The target is a DUF6301 family protein from Micropruina sp.

Target sequence: MTWKAMSAQRAADIVDFWLAAGWPQTPAQVQQLGEGIGWTPDDDEMMENGADGLSEPAVAIVSMPTGETASLNFWVTDIVRDLGDEGEEFLDDQYALVVREGVRRWGEAVLSDSGGRSAQWDHADGARTVVARGKRSVTVDFTTPQYAQVLRELGE

Starting minibinder sequence: MSRLEKELEELQKKQKELFEEQKKIFQKKIERLKEYFDDDDSSDNVIERMEHAFEVMERWLELQLQ

A model of the two together, with the target as the first chain:
């Protein structure tokens, strides 16, 4: 096997770090705080995760029109370019491991099979975490309380 | 009142201009992430989630400005 993934514990530690960060934060503040978990600031309000050996280290920040951070998106696994039985099994296994750790830490998830598999937690402070098994990767979307409230207001 | 209405219109224009600058930065983020993929298969859960988030924010902003 040549594909890499961060451990489920590491993925959940990153989410817990952002849960504890205090919101709202601007993208610039997120870039600075992310240095505490081994992420480095990059151009275009992005960060790089150099700490986990992934081939695709980019971390994406999405901004609200008001200037604060809406969400953070990061890969748990490499992007699997040659899908086959081994690649599908790798992604399924990594997804299951992260979801199991999330259940241990945050409780029961809301599961979805629409457009791929995902597990969602709505945290006490209003933030939201989604672990997604996409076509070619496993990823995490951490949504700030501010953006999660917009989603709730719009029925998303 | 006419003065206040004029000031509100100028603020709304400025907010829309700032959002258009955010859109340019967003498009650069998407372009950089798509470099991870072949051009024919650039779909990914991160990219899809970001594009959806931006669409939600655009819709939300329009409702606030009405």
């Amino acid at each position: 096997m040549t594909w890499k993934a961060m451990s489920a514990q590491r993925a959940a530690d990153i989410v817990d770090f952002w849960l504890a960060a205090g919101w709202p934060q601007t993208p610039a503040q997120v870039q600075q705080l992310g240095e505490g978990i081994g992420w480095t600031p990059d151009d275009d309000e992005m960060m790089e995760n150099g700490a986990d050996g992934l081939s695709e280290p980019a971390v994406a920040i999405v901004s609200m029109p008001t200037g604060e951070t809406a969400s953070l998106n990061f890969w748990v696994t490499d992007i699997v370019r040659d899908l086959g039985d081994e690649g599908e099994e790798f992604l399924d296994d990594q997804y299951a491991l992260v979801v199991r750790e999330g259940v241990r830490r945050w409780g029961e998830a809301v599961l979805s099979d629409s457009g791929g598999r995902s597990a969602q937690w709505d945290h006490a402070d209003g933030a939201r975490t989604v672990v997604a098994r996409g076509k070619r990767s496993v990823t995490v979307d951490f949504t700030t309380p501010q953006y999660a409230q917009v989603l709730r207001e719009l029925g998303e | 009142m006419s003065r206040l209405e004029k000031e509100l219109e100028e603020l709304q224009k400025k907010q829309k201009e700032l959002f258009e600058e955010q859109k340019k930065i967003f498009q650069k983020k998407i372009e950089r992430l798509k470099e991870y993929f072949d051009d024919d298969d650039s779909s990914d859960n991160v990219i899809e989630r970001m594009e959806h988030a931006f669409e939600v924010m655009e819709r939300w902003l329009e409702l606030q400005l009405q």

Every structure and every effect on binding described here was predicted by computer, not measured.

The first mutant changed the starting design, which served as the reference, from R to K at position 32 and D to Y at position 41. Predicted binding was reduced. In the first helix, K32 reproduced the arginine's salt bridges to target D42 and D44. In the loop, however, Y41 gave up the aspartate's salt bridges to target K135 and R136, making this lost charge pairing the likelier cause.

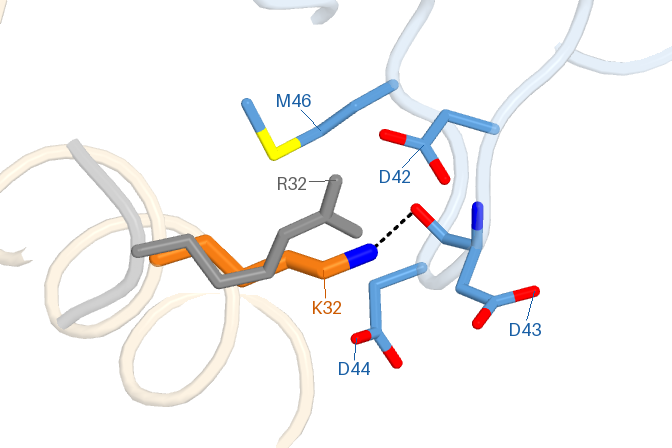
R to K at position 32 beside target D42, D43, D44 and M46, with the old side chain gray, the new one orange and target residues blue. Throughout, dashed lines are the polar contacts of just the one model drawn; the text counts only contacts that most of the models share.

Substituting Y to K at position 36 and V to M at position 46 left predicted binding essentially unchanged. K36 gave up the tyrosine's contacts with target A58, W75 and I79 but formed a salt bridge with E56. In the second helix, the new methionine stayed against target N73 and W75 and exchanged T139 for F74. Gains and losses may have balanced, and the reference was retained.

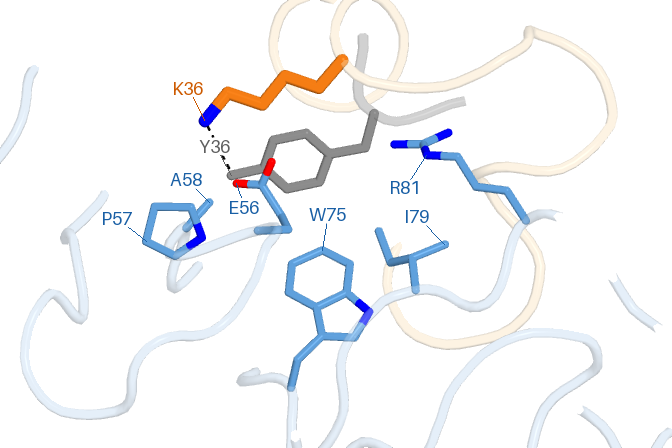
Y to K at position 36, with target E56, A58, W75, I79 and R81.

A mutant with F to W at position 19, R to D at position 49 and L to D at position 63 was predicted to bind more weakly. W19 still lay against target P65, and position 63 hardly reached the target with either residue. R49 had formed a salt bridge with target D141, so placing a negative charge there probably turned attraction into repulsion.

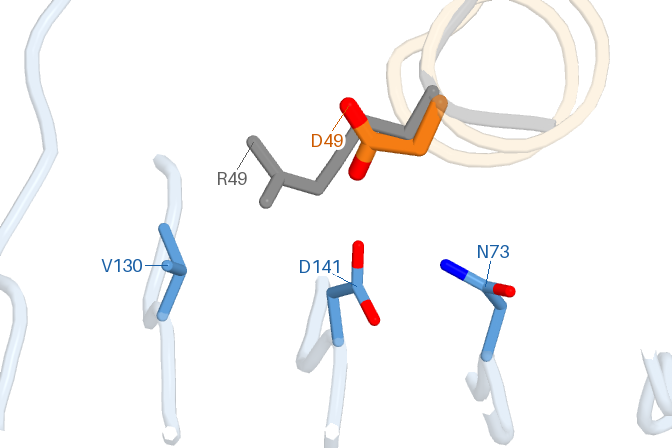
R to D at position 49, with target N73, V130 and D141.

N to E at position 45, together with R to L at position 59, was computed to be unfavorable. The glutamate replaced the asparagine's hydrogen bonds to target S137 and T139 with one to the K135 backbone. Uncharged L59 could not maintain the salt bridge to target E156. Either loss could have contributed.

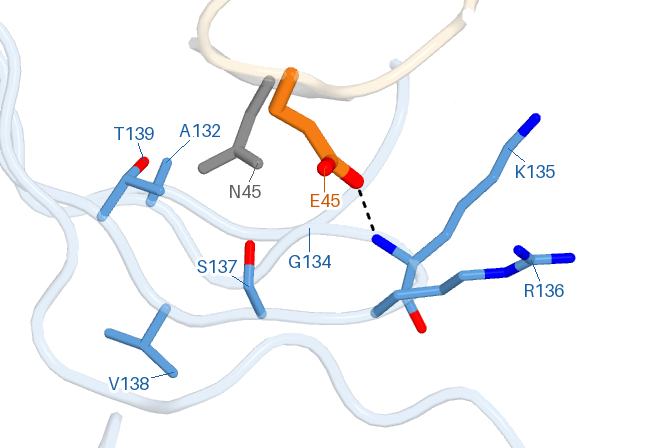
N to E at position 45, with target G134, K135, S137 and T139.

With F to H at position 19 and M to S at position 57, predicted binding was much weaker. H19 preserved the contact with target P65. M57 had nestled among target M64, P65, A70 and Y147, whereas serine reached only P65, which suggests that this hydrophobic site needs a larger nonpolar side chain.

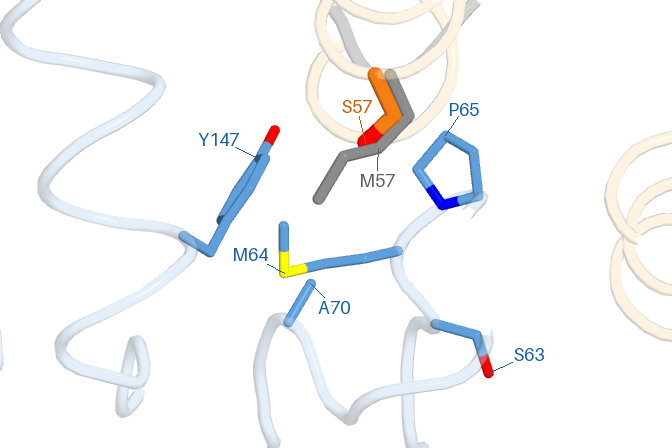
M to S at position 57, with target M64, P65, A70 and Y147.

Changing K to R at position 29 and Y to R at position 36 was expected to reduce affinity. R29 retained the lysine's salt bridge to target E45 and hydrogen bond to the I61 backbone. R36 paired with target E56 but lost the tyrosine's other contacts, while binder L33 parted from target W75. Thinner coverage of that tryptophan may have mattered.

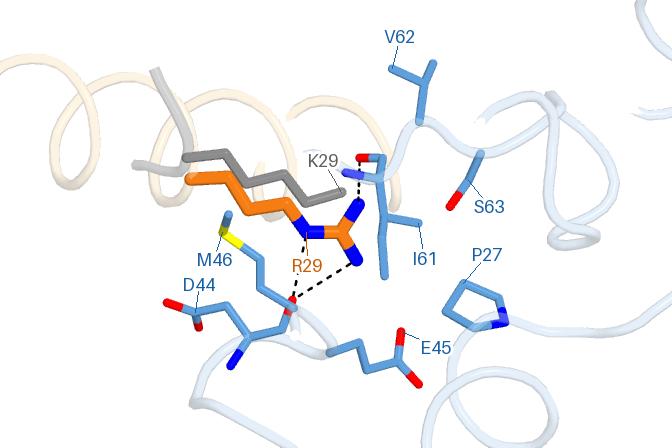
K to R at position 29, with target D44, E45, M46 and I61.

Predicted binding fell sharply for K to I at position 29, Y to I at position 36 and V to K at position 56. I29 could form neither the salt bridge to target E45 nor the hydrogen bond to the I61 backbone, and I36 touched only target E56. K56 paired with target E156 but left Y147 and L151. The new salt bridge apparently could not offset these losses.

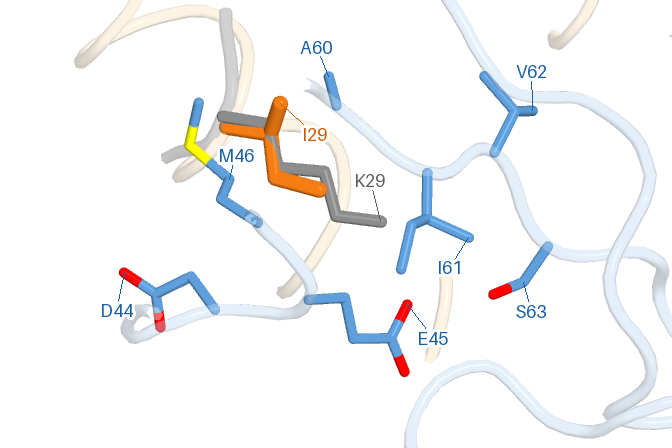
K to I at position 29, with target D44, E45, M46 and I61.

The combination of L to W at position 33, Y to L at position 36 and R to F at position 49 was computed to be highly unfavorable. W33 spread onto target A58, V59 and A60, but L36 made no lasting contact and F49 met target D141 without a complementary charge. Binder Q22, I25 and K28 also lost contacts, so the bulky tryptophan may have displaced the first helix.

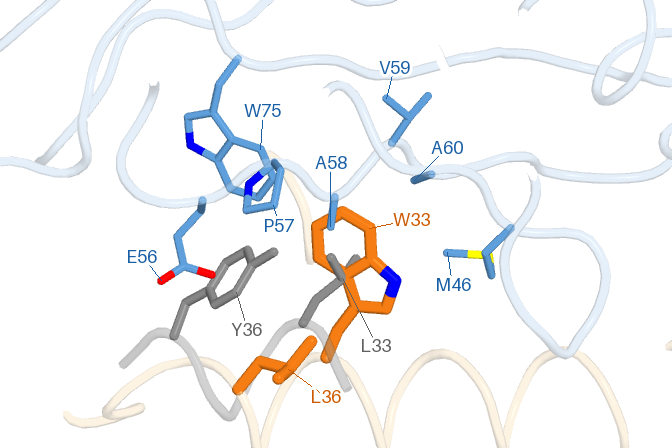
L to W at position 33 and Y to L at position 36, with target M46, E56, A58, A60 and W75.

A mutant carrying D to H at position 44, V to Y at position 46 and V to I at position 56 was predicted to bind far more weakly. I56 kept the valine's partners. The histidine dropped the loop's hydrogen bond to target S137, and Y46 reached target A60 while leaving T139. The loop substitution or the rigid aromatic ring therefore seemed more suspect than the isoleucine.

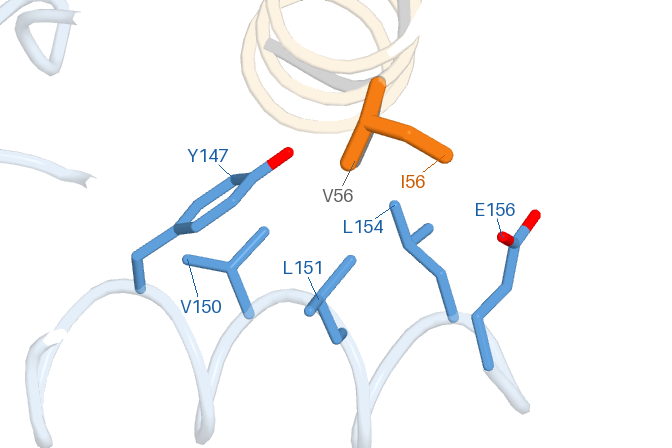
V to I at position 56, with target Y147, L151 and E156.

D to Q at position 44, N to D at position 45 and M to I at position 50 greatly reduced predicted binding. The first two substitutions removed hydrogen bonds to target S137 and T139. The shorter, branched I50 still met target V62 but no longer A60. Together they probably loosened the second helix from the target's strands.

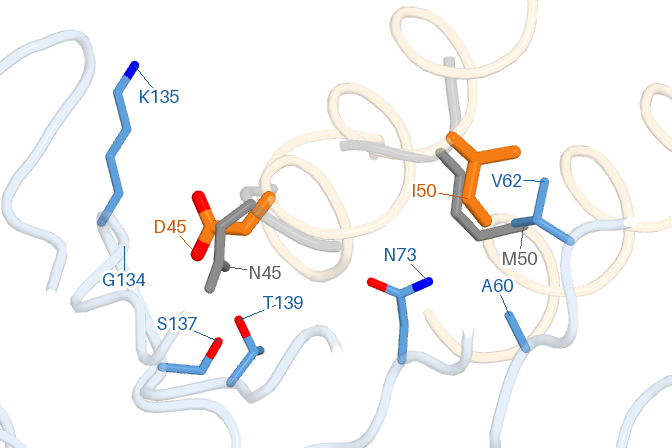
N to D at position 45 and M to I at position 50, with target A60, V62, S137 and T139.

Predicted binding was about the same after Y to A at position 36 and V to R at position 46. Alanine still touched target E56 and W75 and kept the backbone hydrogen bond to R81. The long arginine added hydrogen bonds to target N73 and the A58 backbone, possibly compensating for the missing ring. The starting design remained the reference.

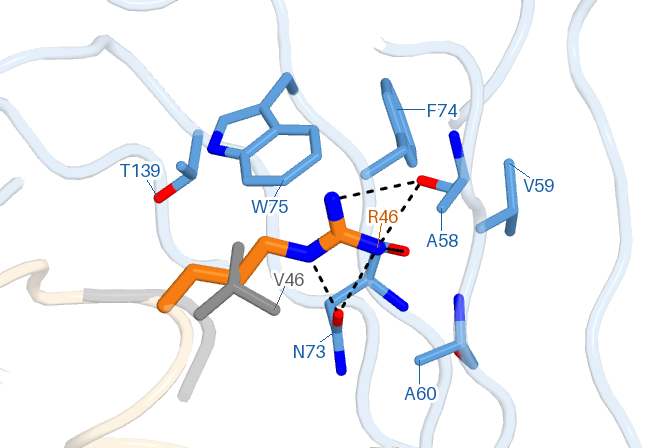
V to R at position 46, with target A58, N73, F74, W75 and T139.

Substituting K to S at position 28 and L to V at position 33 was expected to lower affinity substantially. S28 stayed in touch with target D44 through a hydrogen bond. V33, however, only grazed target M46 and W75, against which the leucine had rested, so it was probably too short for this hydrophobic patch.

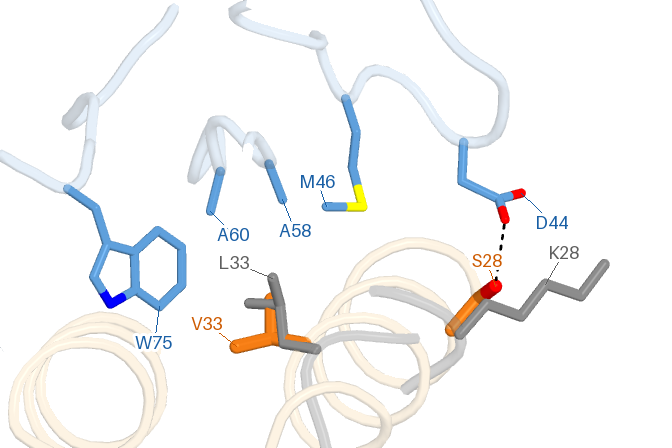
L to V at position 33 and K to S at position 28, with target D44, M46 and W75.

For K to E at position 29 with F to S at position 37, predicted binding was much weaker. E29 lost the lysine's links to target D44, E45 and I61, plausibly because the acidic loop repelled it. S37 also gave up the phenylalanine's nonpolar contact with target I79.

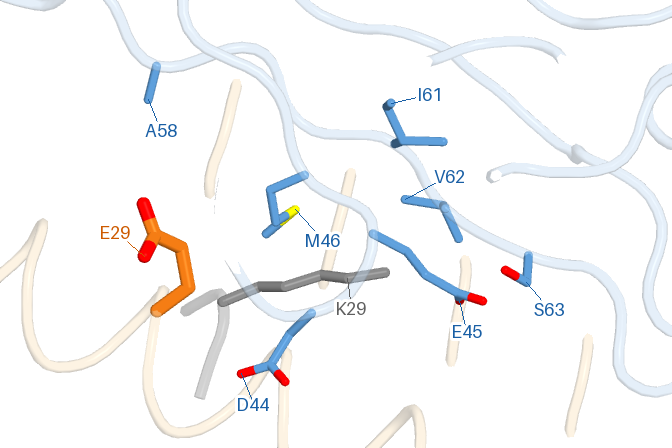
K to E at position 29, with target D44, E45, M46 and I61.

With I to V at position 25, N to P at position 45 and R to S at position 49, predicted binding was improved. V25 touched target E45 as well as D44. P45 gave up the asparagine's hydrogen bonds but fitted against target A132, G134 and T139, and proline often suits the start of a helix. S49 replaced the salt bridge with hydrogen bonds to target N73 and D141. Binder D44 also gained a hydrogen bond to target W75. Smaller side chains may have allowed a closer fit, although no substitution was tested alone. All three were carried forward in the new reference.

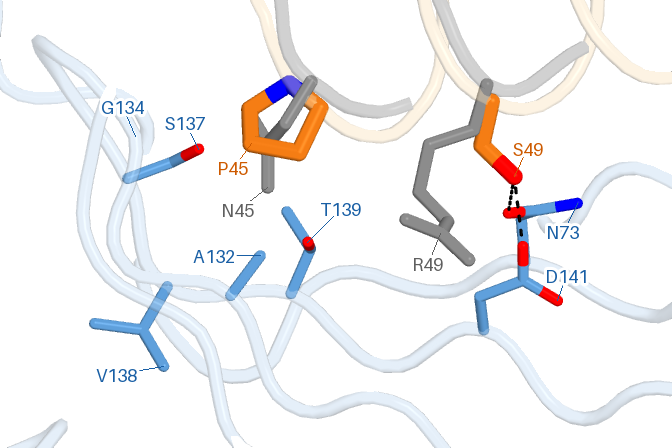
N to P at position 45 and R to S at position 49, with target N73, A132, G134, T139 and D141.

On this reference, D to E at position 39 and H to R at position 52 made no appreciable difference to predicted binding. Neither acidic residue at loop position 39 engaged the target steadily. R52 turned a hydrogen bond with target E156 into a salt bridge, perhaps too exposed to add much. Neither substitution was kept.

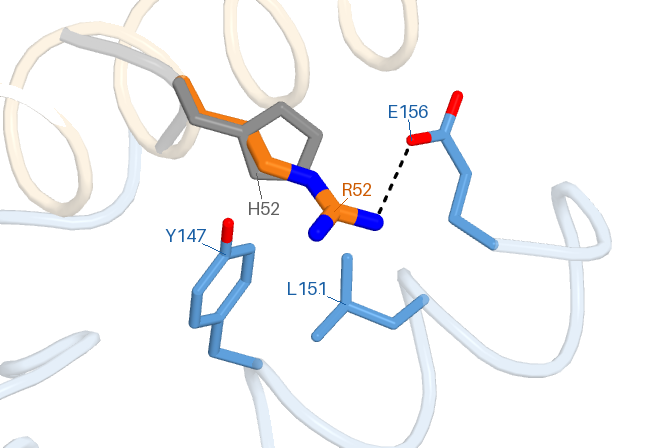
H to R at position 52, with target Y147, L151 and E156.

L to N at position 33, F to K at position 37 and M to N at position 50 were together computed to be strongly unfavorable. The mutant could not be placed reliably on the target, so its contacts were unknown. The original side chains had covered target M46, W75, I79, A60 and V62, and making all three polar likely removed much of the hydrophobic core of the interface.

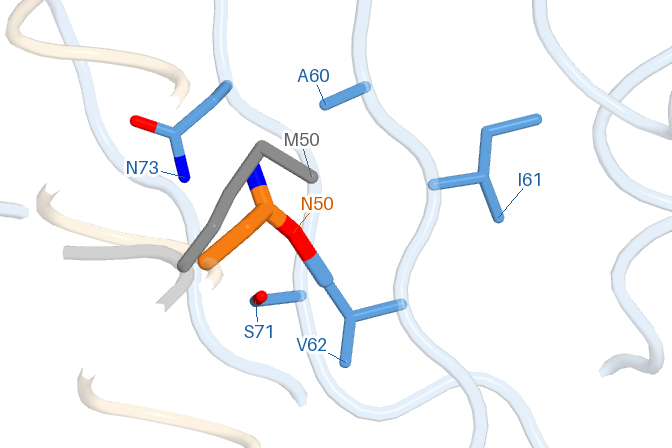
M to N at position 50, with target A60, V62 and N73.

The mutant with K to Q at position 29 and M to L at position 57 was predicted to bind more tightly. Q29 lost the salt bridge but formed hydrogen bonds to the backbone of target D44, E45 and I61, which an amide suits because it can both donate and accept. L57 kept the methionine's contacts with target M64, P65 and Y147, though not V150, and binder W60 regained target T66. The contributions could not be separated, and both substitutions were kept.

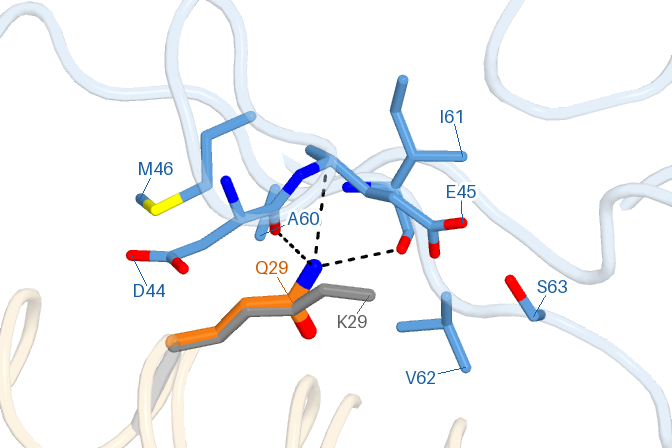
K to Q at position 29, with target D44, E45, M46, A60 and I61.

This mutant was the best design overall, differing from the start by V25, Q29, P45, S49 and L57.

Final sequence: MSRLEKELEELQKKQKELFEEQKKVFQKQIERLKEYFDDDDSSDPVIESMEHAFEVLERWLELQLQ

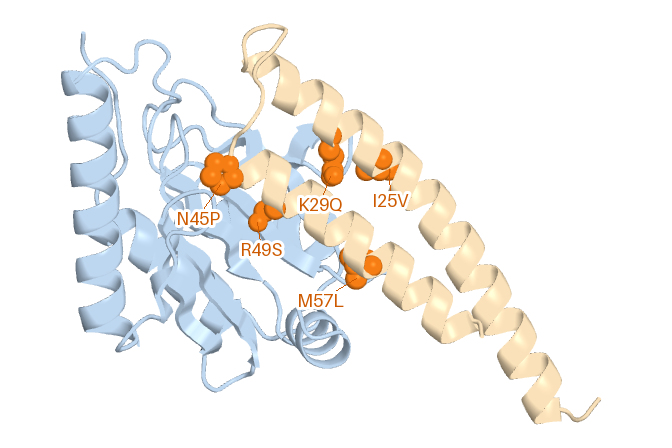
The final complex, with the target pale blue, the binder pale orange and the side chains that differ from the start as orange spheres.

For this target, the predictions favored a hydrophobic core of moderately large side chains: binder L33 against target M46 and W75, F37 against I79, M50 against A60 and V62, V56 against Y147 and L151, and L57 against M64, P65 and Y147. Mutants that put short or polar residues at these positions, or tryptophan at 33, had much weaker predicted binding, although each carried other substitutions too.

Around that core, the predictions favored glutamine at binder position 29 to bond with the target's backbone, and compact P45 and S49 against its strands. They also favored retaining a positive residue at 32 for target D42 and D44, binder D41 for target K135 and R136, binder D44 for target S137, and binder R59 for target E156. Y36 was replaceable only in mutants that also had methionine or arginine at 46. The main things to avoid appeared to be acidic residues at binder positions 29, 45 and 49, and giving up hydrophobic contacts or backbone hydrogen bonds for the sake of an extra salt bridge.